Engineer: The target is a SPOR domain-containing protein from Gammaproteobacteria: MKCFEMDVEEFYVCCAKDGRLVWVAAGPFNDEDEAQAVCDQKSEEHGKGGSAYFTVAKRQKSITLEWTPPSSY

The starting nanobody, numbered sequentially, is: QVQLQESGGGLVQAGGSLRLSCAASGSTSGIYLTDWDRQAPGKQRELVATIYSNGNTDYADSVKGRFTISRDNAKNTVYLQMNSLKPEDTAVYYCNALVKLSDSRSPDYWGQGTQVTVSS

The two are predicted to dock like this:
Amino acid sequence: MKCFEMDVEEFYVCCAKDGRLVWVAAGPFNDEDEAQAVCDQKSEEHGKGGSAYFTVAKRQKSITLEWTPPSSY
Amino acid sequence: QVQLQESGGGLVQAGGSLRLSCAASGSTSGIYLTDWDRQAPGKQRELVATIYSNGNTDYADSVKGRFTISRDNAKNTVYLQMNSLKPEDTAVYYCNALVKLSDSRSPDYWGQGTQVTVSS
Repeated sequence: MKCFEMDVEEFYVCCAKDGRLVWVAAGPFNDEDEAQAVCDQKSEEHGKGGSAYFTVAKRQKSITLEWTPPSSY
Repeated sequence: QVQLQESGGGLVQAGGSLRLSCAASGSTSGIYLTDWDRQAPGKQRELVATIYSNGNTDYADSVKGRFTISRDNAKNTVYLQMNSLKPEDTAVYYCNALVKLSDSRSPDYWGQGTQVTVSS
């Protein structure tokens, strides 16, 4: 068995208020442009009133993949 | 709709204490968080303290250890206990409730404010 470690990025649409992220509204997305399109749709539905807004946030993480090579013949 | 009414402001000497109340009425079940903000004349509004629906709290550095935010769910009221008051705490204090209606709709509501004046 072999283990491989790699870095990945995920994107989330979050509700933000007063310089903080307060909840995750959508995600994860692997594509930042997809996250931005969802964020733009939520922003249109939400409107411009009030102090809260939607924004795209990034999460960087490491993942470990376990792999057993197939038996050779 | 949510209506908020602050109370408990007044004049107090430095080192004194006050407790502010923010009474909520209307459709209060969707409140996600309640903030206390303050604004002194000629200054920008400043976030002071937050209480989330799950009970977690957060504070501005300038008030940590002196101010405590709390909630009485039976009364739909959020409190700000202010101890060791300083002249720089002088401001109009506002409560603000952020409601989560859906994953794309989160309106907030403001009270009218209550004046706190701390004399030296």

Analyst: Every structure and outcome here is predicted, and none rests on binding measurements.

Engineer: What happens with Thr50→Gln? This CDR2 threonine hydrogen-bonds to the target's Arg20.

Analyst: The mutant underperforms the starting design by a wide margin in silico. It has no reliable placement on the target. Glutamine can also hydrogen-bond, but its longer, more flexible arm may miss the geometry threonine provides.

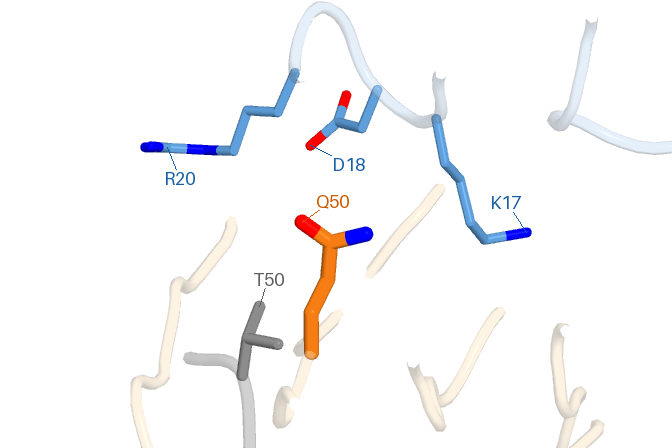
Thr50→Gln near Lys17, Asp18 and Arg20, with the old side chain gray, the new one orange and target residues blue. These views use one predicted model apiece and draw its polar contacts as dashes; the text counts only contacts that most of the models share.

Engineer: And Thr50→Asn + Ser104→Gly? Besides the threonine's bond, this involves a CDR3 serine that rests against the target's Lys42 and Glu45, hydrogen-bonds to Glu45 and pairs backbones with His46.

Analyst: It heavily underperforms the parent in silico. The binding mode is uncertain. Glycine removes the hydroxyl and may loosen the loop, though either mutation could be responsible.

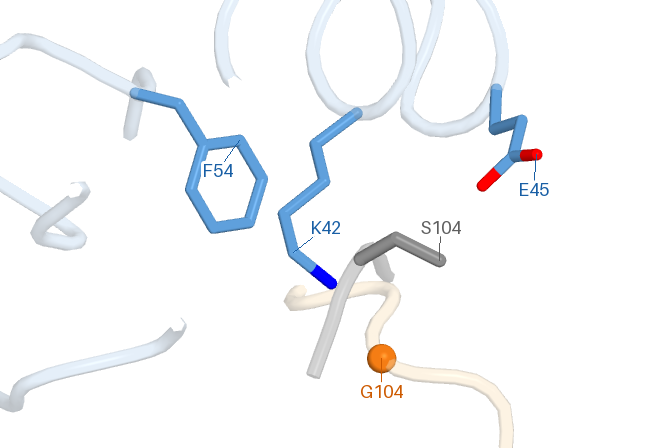
Ser104→Gly beside the target's Lys42, Glu45 and Phe54.

Engineer: What about Ser104→Asn + Ser106→Gly? The backbones of both serines bond to the target's His46.

Analyst: In silico, the pair badly underperforms. No dependable complex emerges. Backbone bonds depend on loop shape, which a larger residue at 104 or a more flexible one at 106 could disturb.

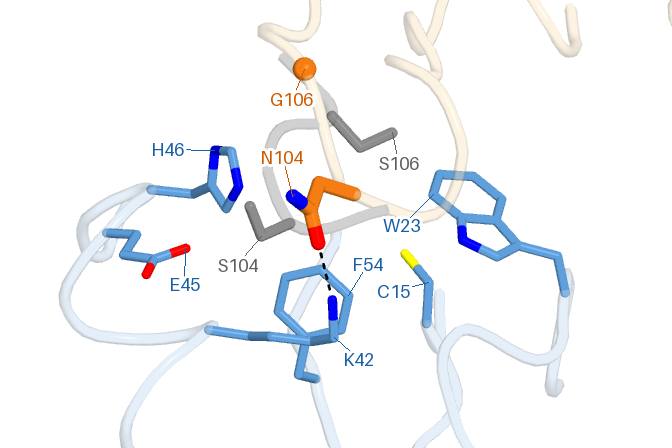
Ser104→Asn + Ser106→Gly, with target residues including Lys42, Glu45 and His46.

Engineer: How does Ser104→Tyr fare, at that same spot on the target's Lys42, Glu45 and His46?

Analyst: It underperforms greatly in silico. Tyrosine still lies against Lys42 and Glu45, but the hydrogen bonds to Glu45 and His46 disappear. The ring probably keeps the loop from approaching the helix closely enough.

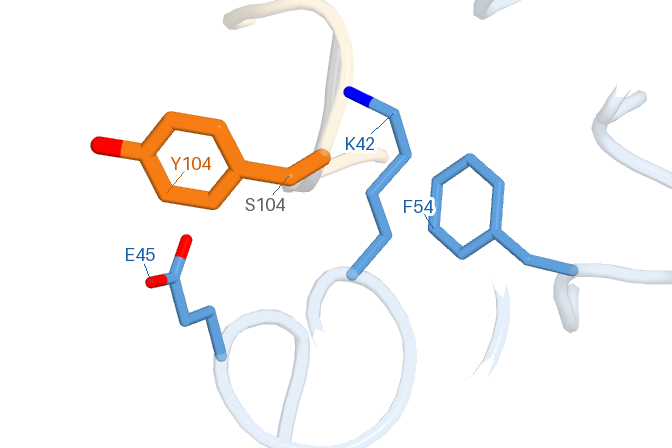
Ser104→Tyr with the target's Lys42, Glu45 and Phe54.

Engineer: Take Lys100→Tyr + Ser106→His. The CDR3 lysine leans on the target's Trp23, and the serine's backbone bonds to His46.

Analyst: This mutant strongly underperforms in silico. Its position on the target is unresolved. The added rings might crowd the loop, but their effects can't be separated.

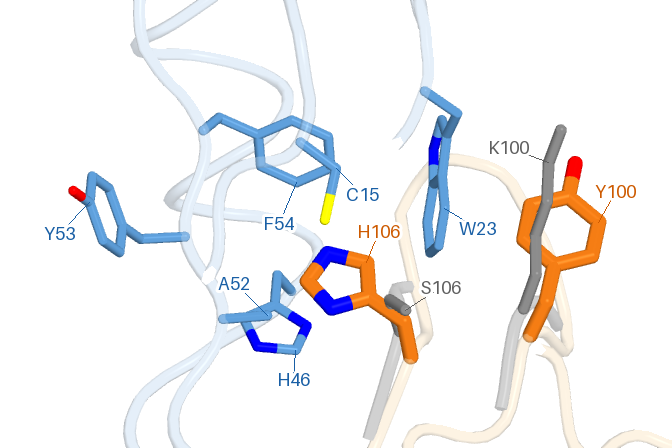
Lys100→Tyr + Ser106→His, with target residues including Trp23, His46 and Phe54.

Engineer: In CDR1, Leu33 nestles against the target's Lys17 and Val22. What does Leu33→Glu do?

Analyst: It underperforms severely in silico. There is no trustworthy pose. Although glutamate could pair with lysine, this spot probably needs a nonpolar group against Val22 and the hydrocarbon stem of Lys17.

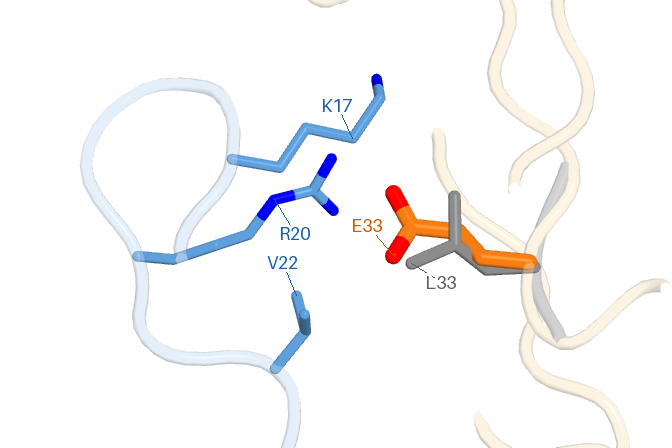
Leu33→Glu laid onto the parent's pose, near the target's Lys17, Arg20 and Val22.

Engineer: And Lys100→Pro, replacing the side chain that lies on the target's Trp23?

Analyst: The result is marked underperformance in silico. The nanobody finds no convincing placement. Proline lacks lysine's reach and restricts the backbone, so it may both uncover the tryptophan and bend CDR3.

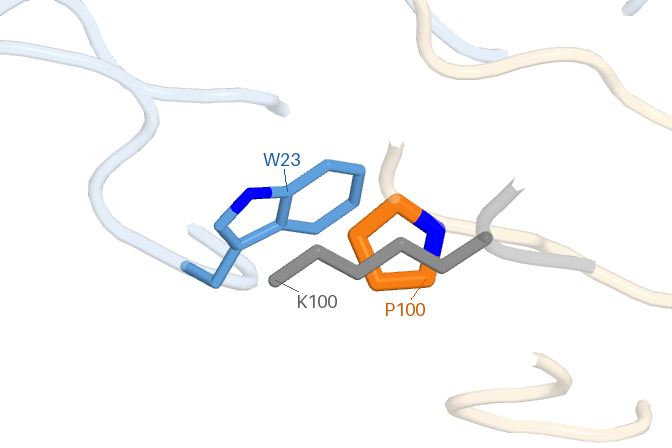
Lys100→Pro beside the target's Trp23.

Engineer: Leu98 in CDR3 contacts the target's Lys17. How about Leu98→Phe?

Analyst: Phenylalanine underperforms leucine considerably in silico. The complex is too uncertain for reading contacts. Both residues are hydrophobic, so the ring's size or shape is the likely problem.

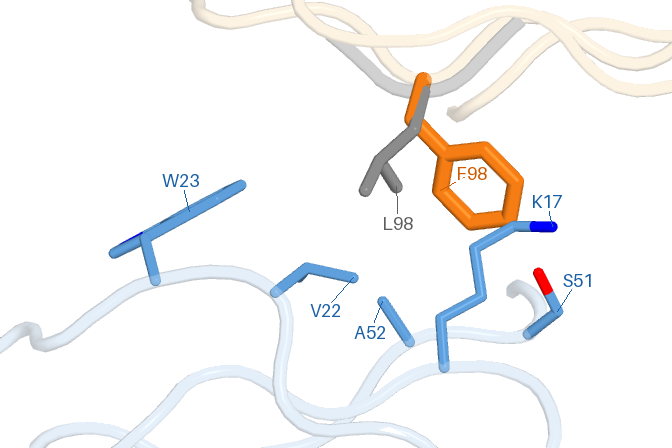
Leu98→Phe laid onto the parent's pose, with target residues including Lys17, Val22 and Ala52.

Engineer: What of Asp103→Tyr + Pro107→Ser in CDR3? The aspartate's backbone bonds to the target's Lys42, while the proline only grazes His46.

Analyst: Together they underperform by a large margin in silico. Tyr103 bonds through its backbone to Trp23 instead and touches the target's Ala25, while Ser107 makes no lasting contact. The binder's Ser104 and Ser106 gain hydrogen bonds to Lys42 and His46, respectively, but Ser104 loses its backbone pairing with His46 and its packing against Glu45. The binder's Asp108 also stops packing against the target's Ser51. This suggests an unfavorable shift of the loop.

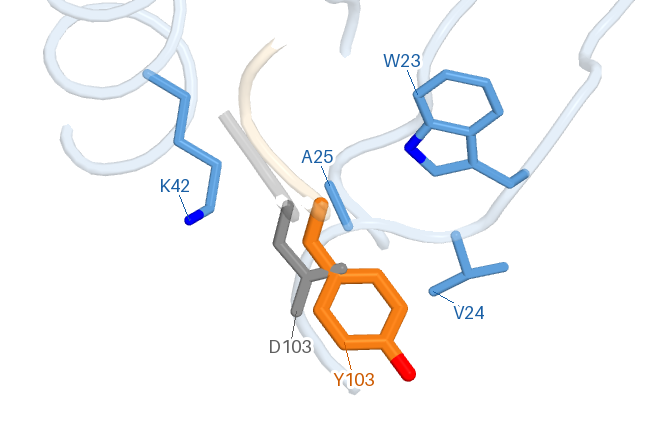
Asp103→Tyr among the target's Trp23, Val24, Ala25 and Lys42.

Engineer: And Asp103→Glu, at that same backbone link to the target's Lys42?

Analyst: It roughly matches the parent in silico, and the parent stays. Glu103 keeps the link, and the binder's Ser104 adds a hydrogen bond to Lys42 without evident benefit. A backbone contact can plausibly tolerate a slightly longer side chain of the same charge.

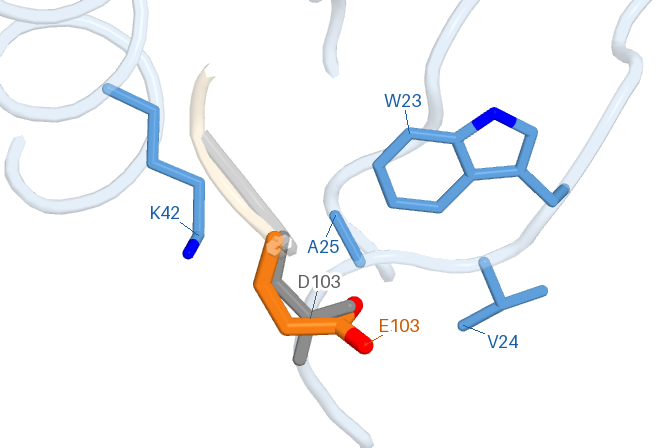
Asp103→Glu with the target's Trp23, Val24, Ala25 and Lys42.

Engineer: Tyr32 in CDR1 hydrogen-bonds to the backbone of the target's Val22 and sits against Trp23. What happens with Tyr32→His?

Analyst: Histidine outperforms tyrosine in silico, so this mutant becomes the parent. Both contacts survive. The binder's Ser106 gains a hydrogen bond to Trp23, while its Asp108 loses packing against the target's Gly50. The smaller ring may let CDR3 settle better around the tryptophan.

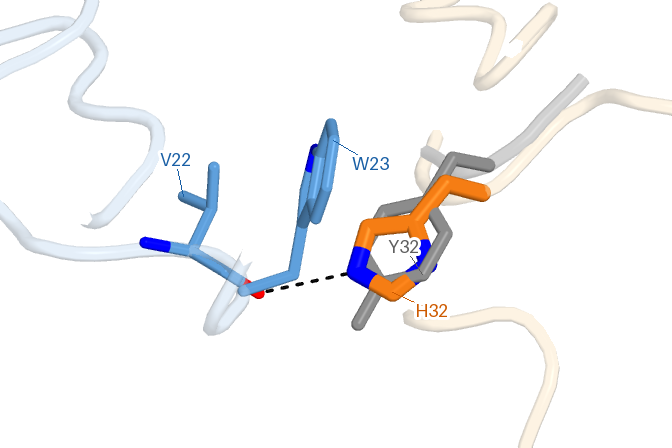
Tyr32→His beside the target's Val22 and Trp23.

Engineer: From there, what about His32→Val + Thr50→Trp? The histidine holds the target's Val22 and Trp23, and the threonine bonds to Arg20.

Analyst: The combination outperforms the parent in silico, and both mutations carry forward. Packing replaces hydrogen bonding: Val32 fits against Val22 and Trp23, and Trp50 lies against Arg20. The binder's Leu98 now also reaches the target's Val22 and Ala52. Its framework Asp37 is no longer close to the like-charged target Asp18, although Asp108 loses packing against Ser51. Better nonpolar coverage is a plausible reason, and tryptophan often pairs well with arginine, but neither mutation can be credited alone.

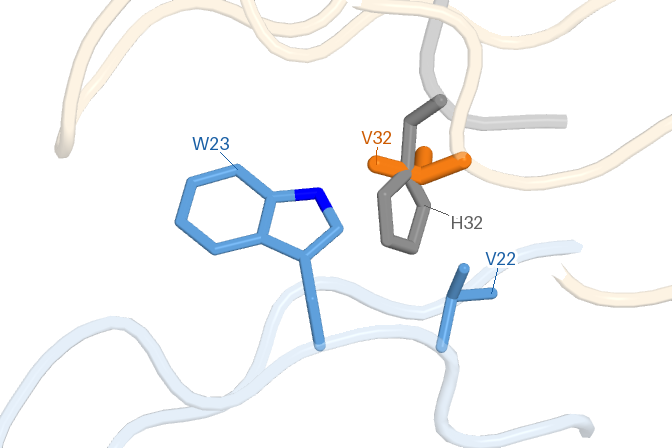
His32→Val beside the target's Val22 and Trp23.

Engineer: How does Val32→Leu + Ser106→Met compare? The valine touches the target's Val22 and Trp23, and the serine both touches and hydrogen-bonds to Trp23.

Analyst: In silico it underperforms the new parent substantially. Leu32 keeps valine's partners, Met106 spreads over the target's Cys15, Trp23 and Phe54, and the binder's Asp103 and Ser104 gain contacts too. However, the hydrogen bond from 106 to Trp23 goes, and the binder's Tyr52 leaves Val22. Those losses may matter, but the contacts don't fully explain the drop.

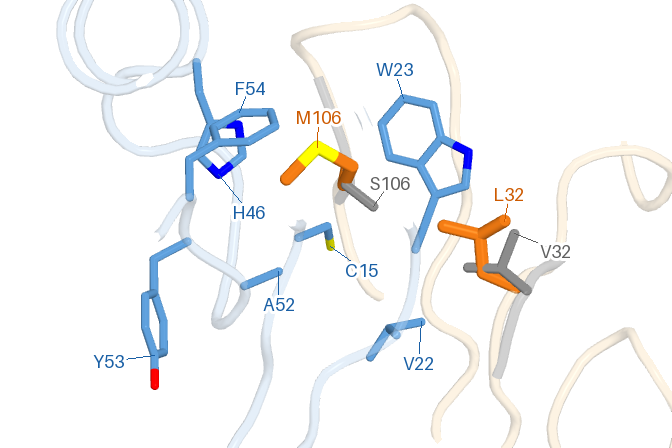
Val32→Leu + Ser106→Met, with target residues including Cys15, Val22, Trp23 and Phe54.

Engineer: And Val32→Leu + Lys100→Arg? Both original residues touch the target's Trp23, and the valine also meets Val22.

Analyst: This pair underperforms sharply in silico. Both replacements contact Trp23, but neither Leu32 nor the binder's Tyr52 holds Val22. Tyr52 loses that contact in both leucine mutants, hinting that leucine fits poorly, though arginine may contribute.

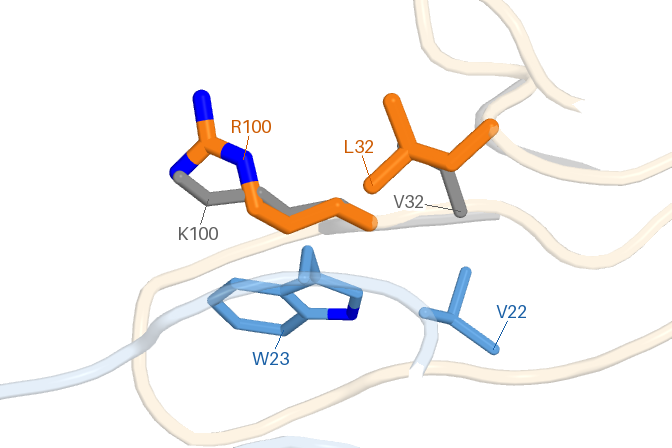
Val32→Leu + Lys100→Arg near the target's Val22 and Trp23.

Engineer: What about Asp103→Tyr + Asp108→Ser? Asp103's backbone bonds to the target's Lys42, while Asp108 touches Gly50 and hydrogen-bonds to Ser51's backbone and side chain.

Analyst: The mutant underperforms by a long way in silico. No well-defined complex forms. Serine may be too short to reproduce aspartate's bonds, but Tyr103, shared with another unsuccessful mutant, is also suspect.

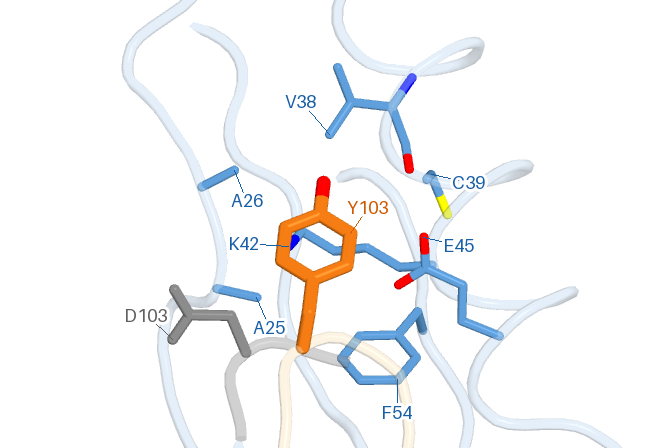
Asp103→Tyr laid onto the parent's pose, with target residues including Ala25, Lys42 and Glu45.

Engineer: And Val32→Gly + Ser102→Glu? The valine covers the target's Val22 and Trp23, and the CDR3 serine just brushes Trp23.

Analyst: It greatly underperforms in silico. Gly32 hardly reaches either residue, and Glu102 finds no stable partner. The binder also loses Asp103's bond to Lys42, Ser104's packing against Glu45 and Ser106's bond to Trp23. A gap at 32 or the added charge may unsettle CDR3.

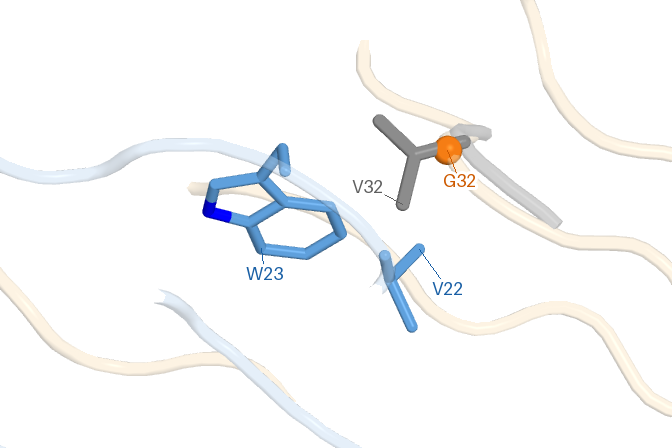
Val32→Gly beside the target's Val22 and Trp23.

Engineer: Which design comes out best overall?

Analyst: The one carrying Tyr32→Val + Thr50→Trp. It far outperforms the start in silico, with moderate confidence in its predicted interface: QVQLQESGGGLVQAGGSLRLSCAASGSTSGIVLTDWDRQAPGKQRELVAWIYSNGNTDYADSVKGRFTISRDNAKNTVYLQMNSLKPEDTAVYYCNALVKLSDSRSPDYWGQGTQVTVSS

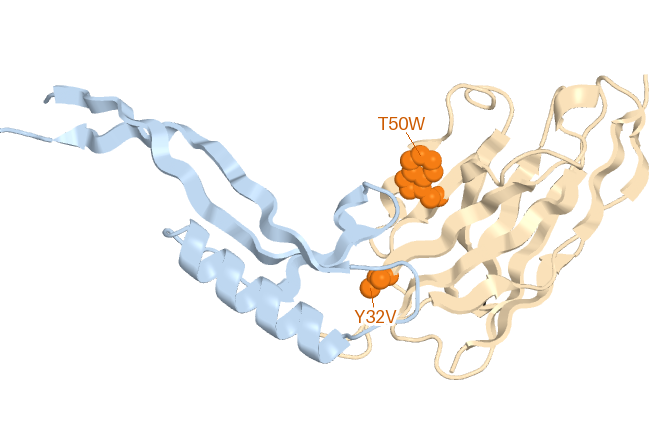
The final complex, with the target pale blue, the binder pale orange and side chains that differ from the start as orange spheres.

Engineer: So what does this target want from a binder?

Analyst: The predictions favor nonpolar coverage of its strands. On the binder, that means compact Val32 against Val22 and Trp23, leucines at 33 and 98 against Lys17 and Val22, Tyr52 against Val22, and Lys100 along Trp23. Trp50, favored together with Val32, joins the framework's Leu47 over Arg20. The binder's Asp35 forms salt bridges with Lys17 and Arg20, though it is never varied.

In CDR3, they favor small polar residues: Ser104 at the target's Glu45 and His46, Ser106 at Trp23, and Asp108 at Ser51. Either acidic residue suits 103, whose backbone meets Lys42.

They disfavor glutamine at 50, glutamate at 33, phenylalanine at 98, proline at 100 and tyrosine at 104. Leucine or glycine at 32, tyrosine at 103 and replacements for Ser106 also warrant caution, although that evidence comes only from paired mutations.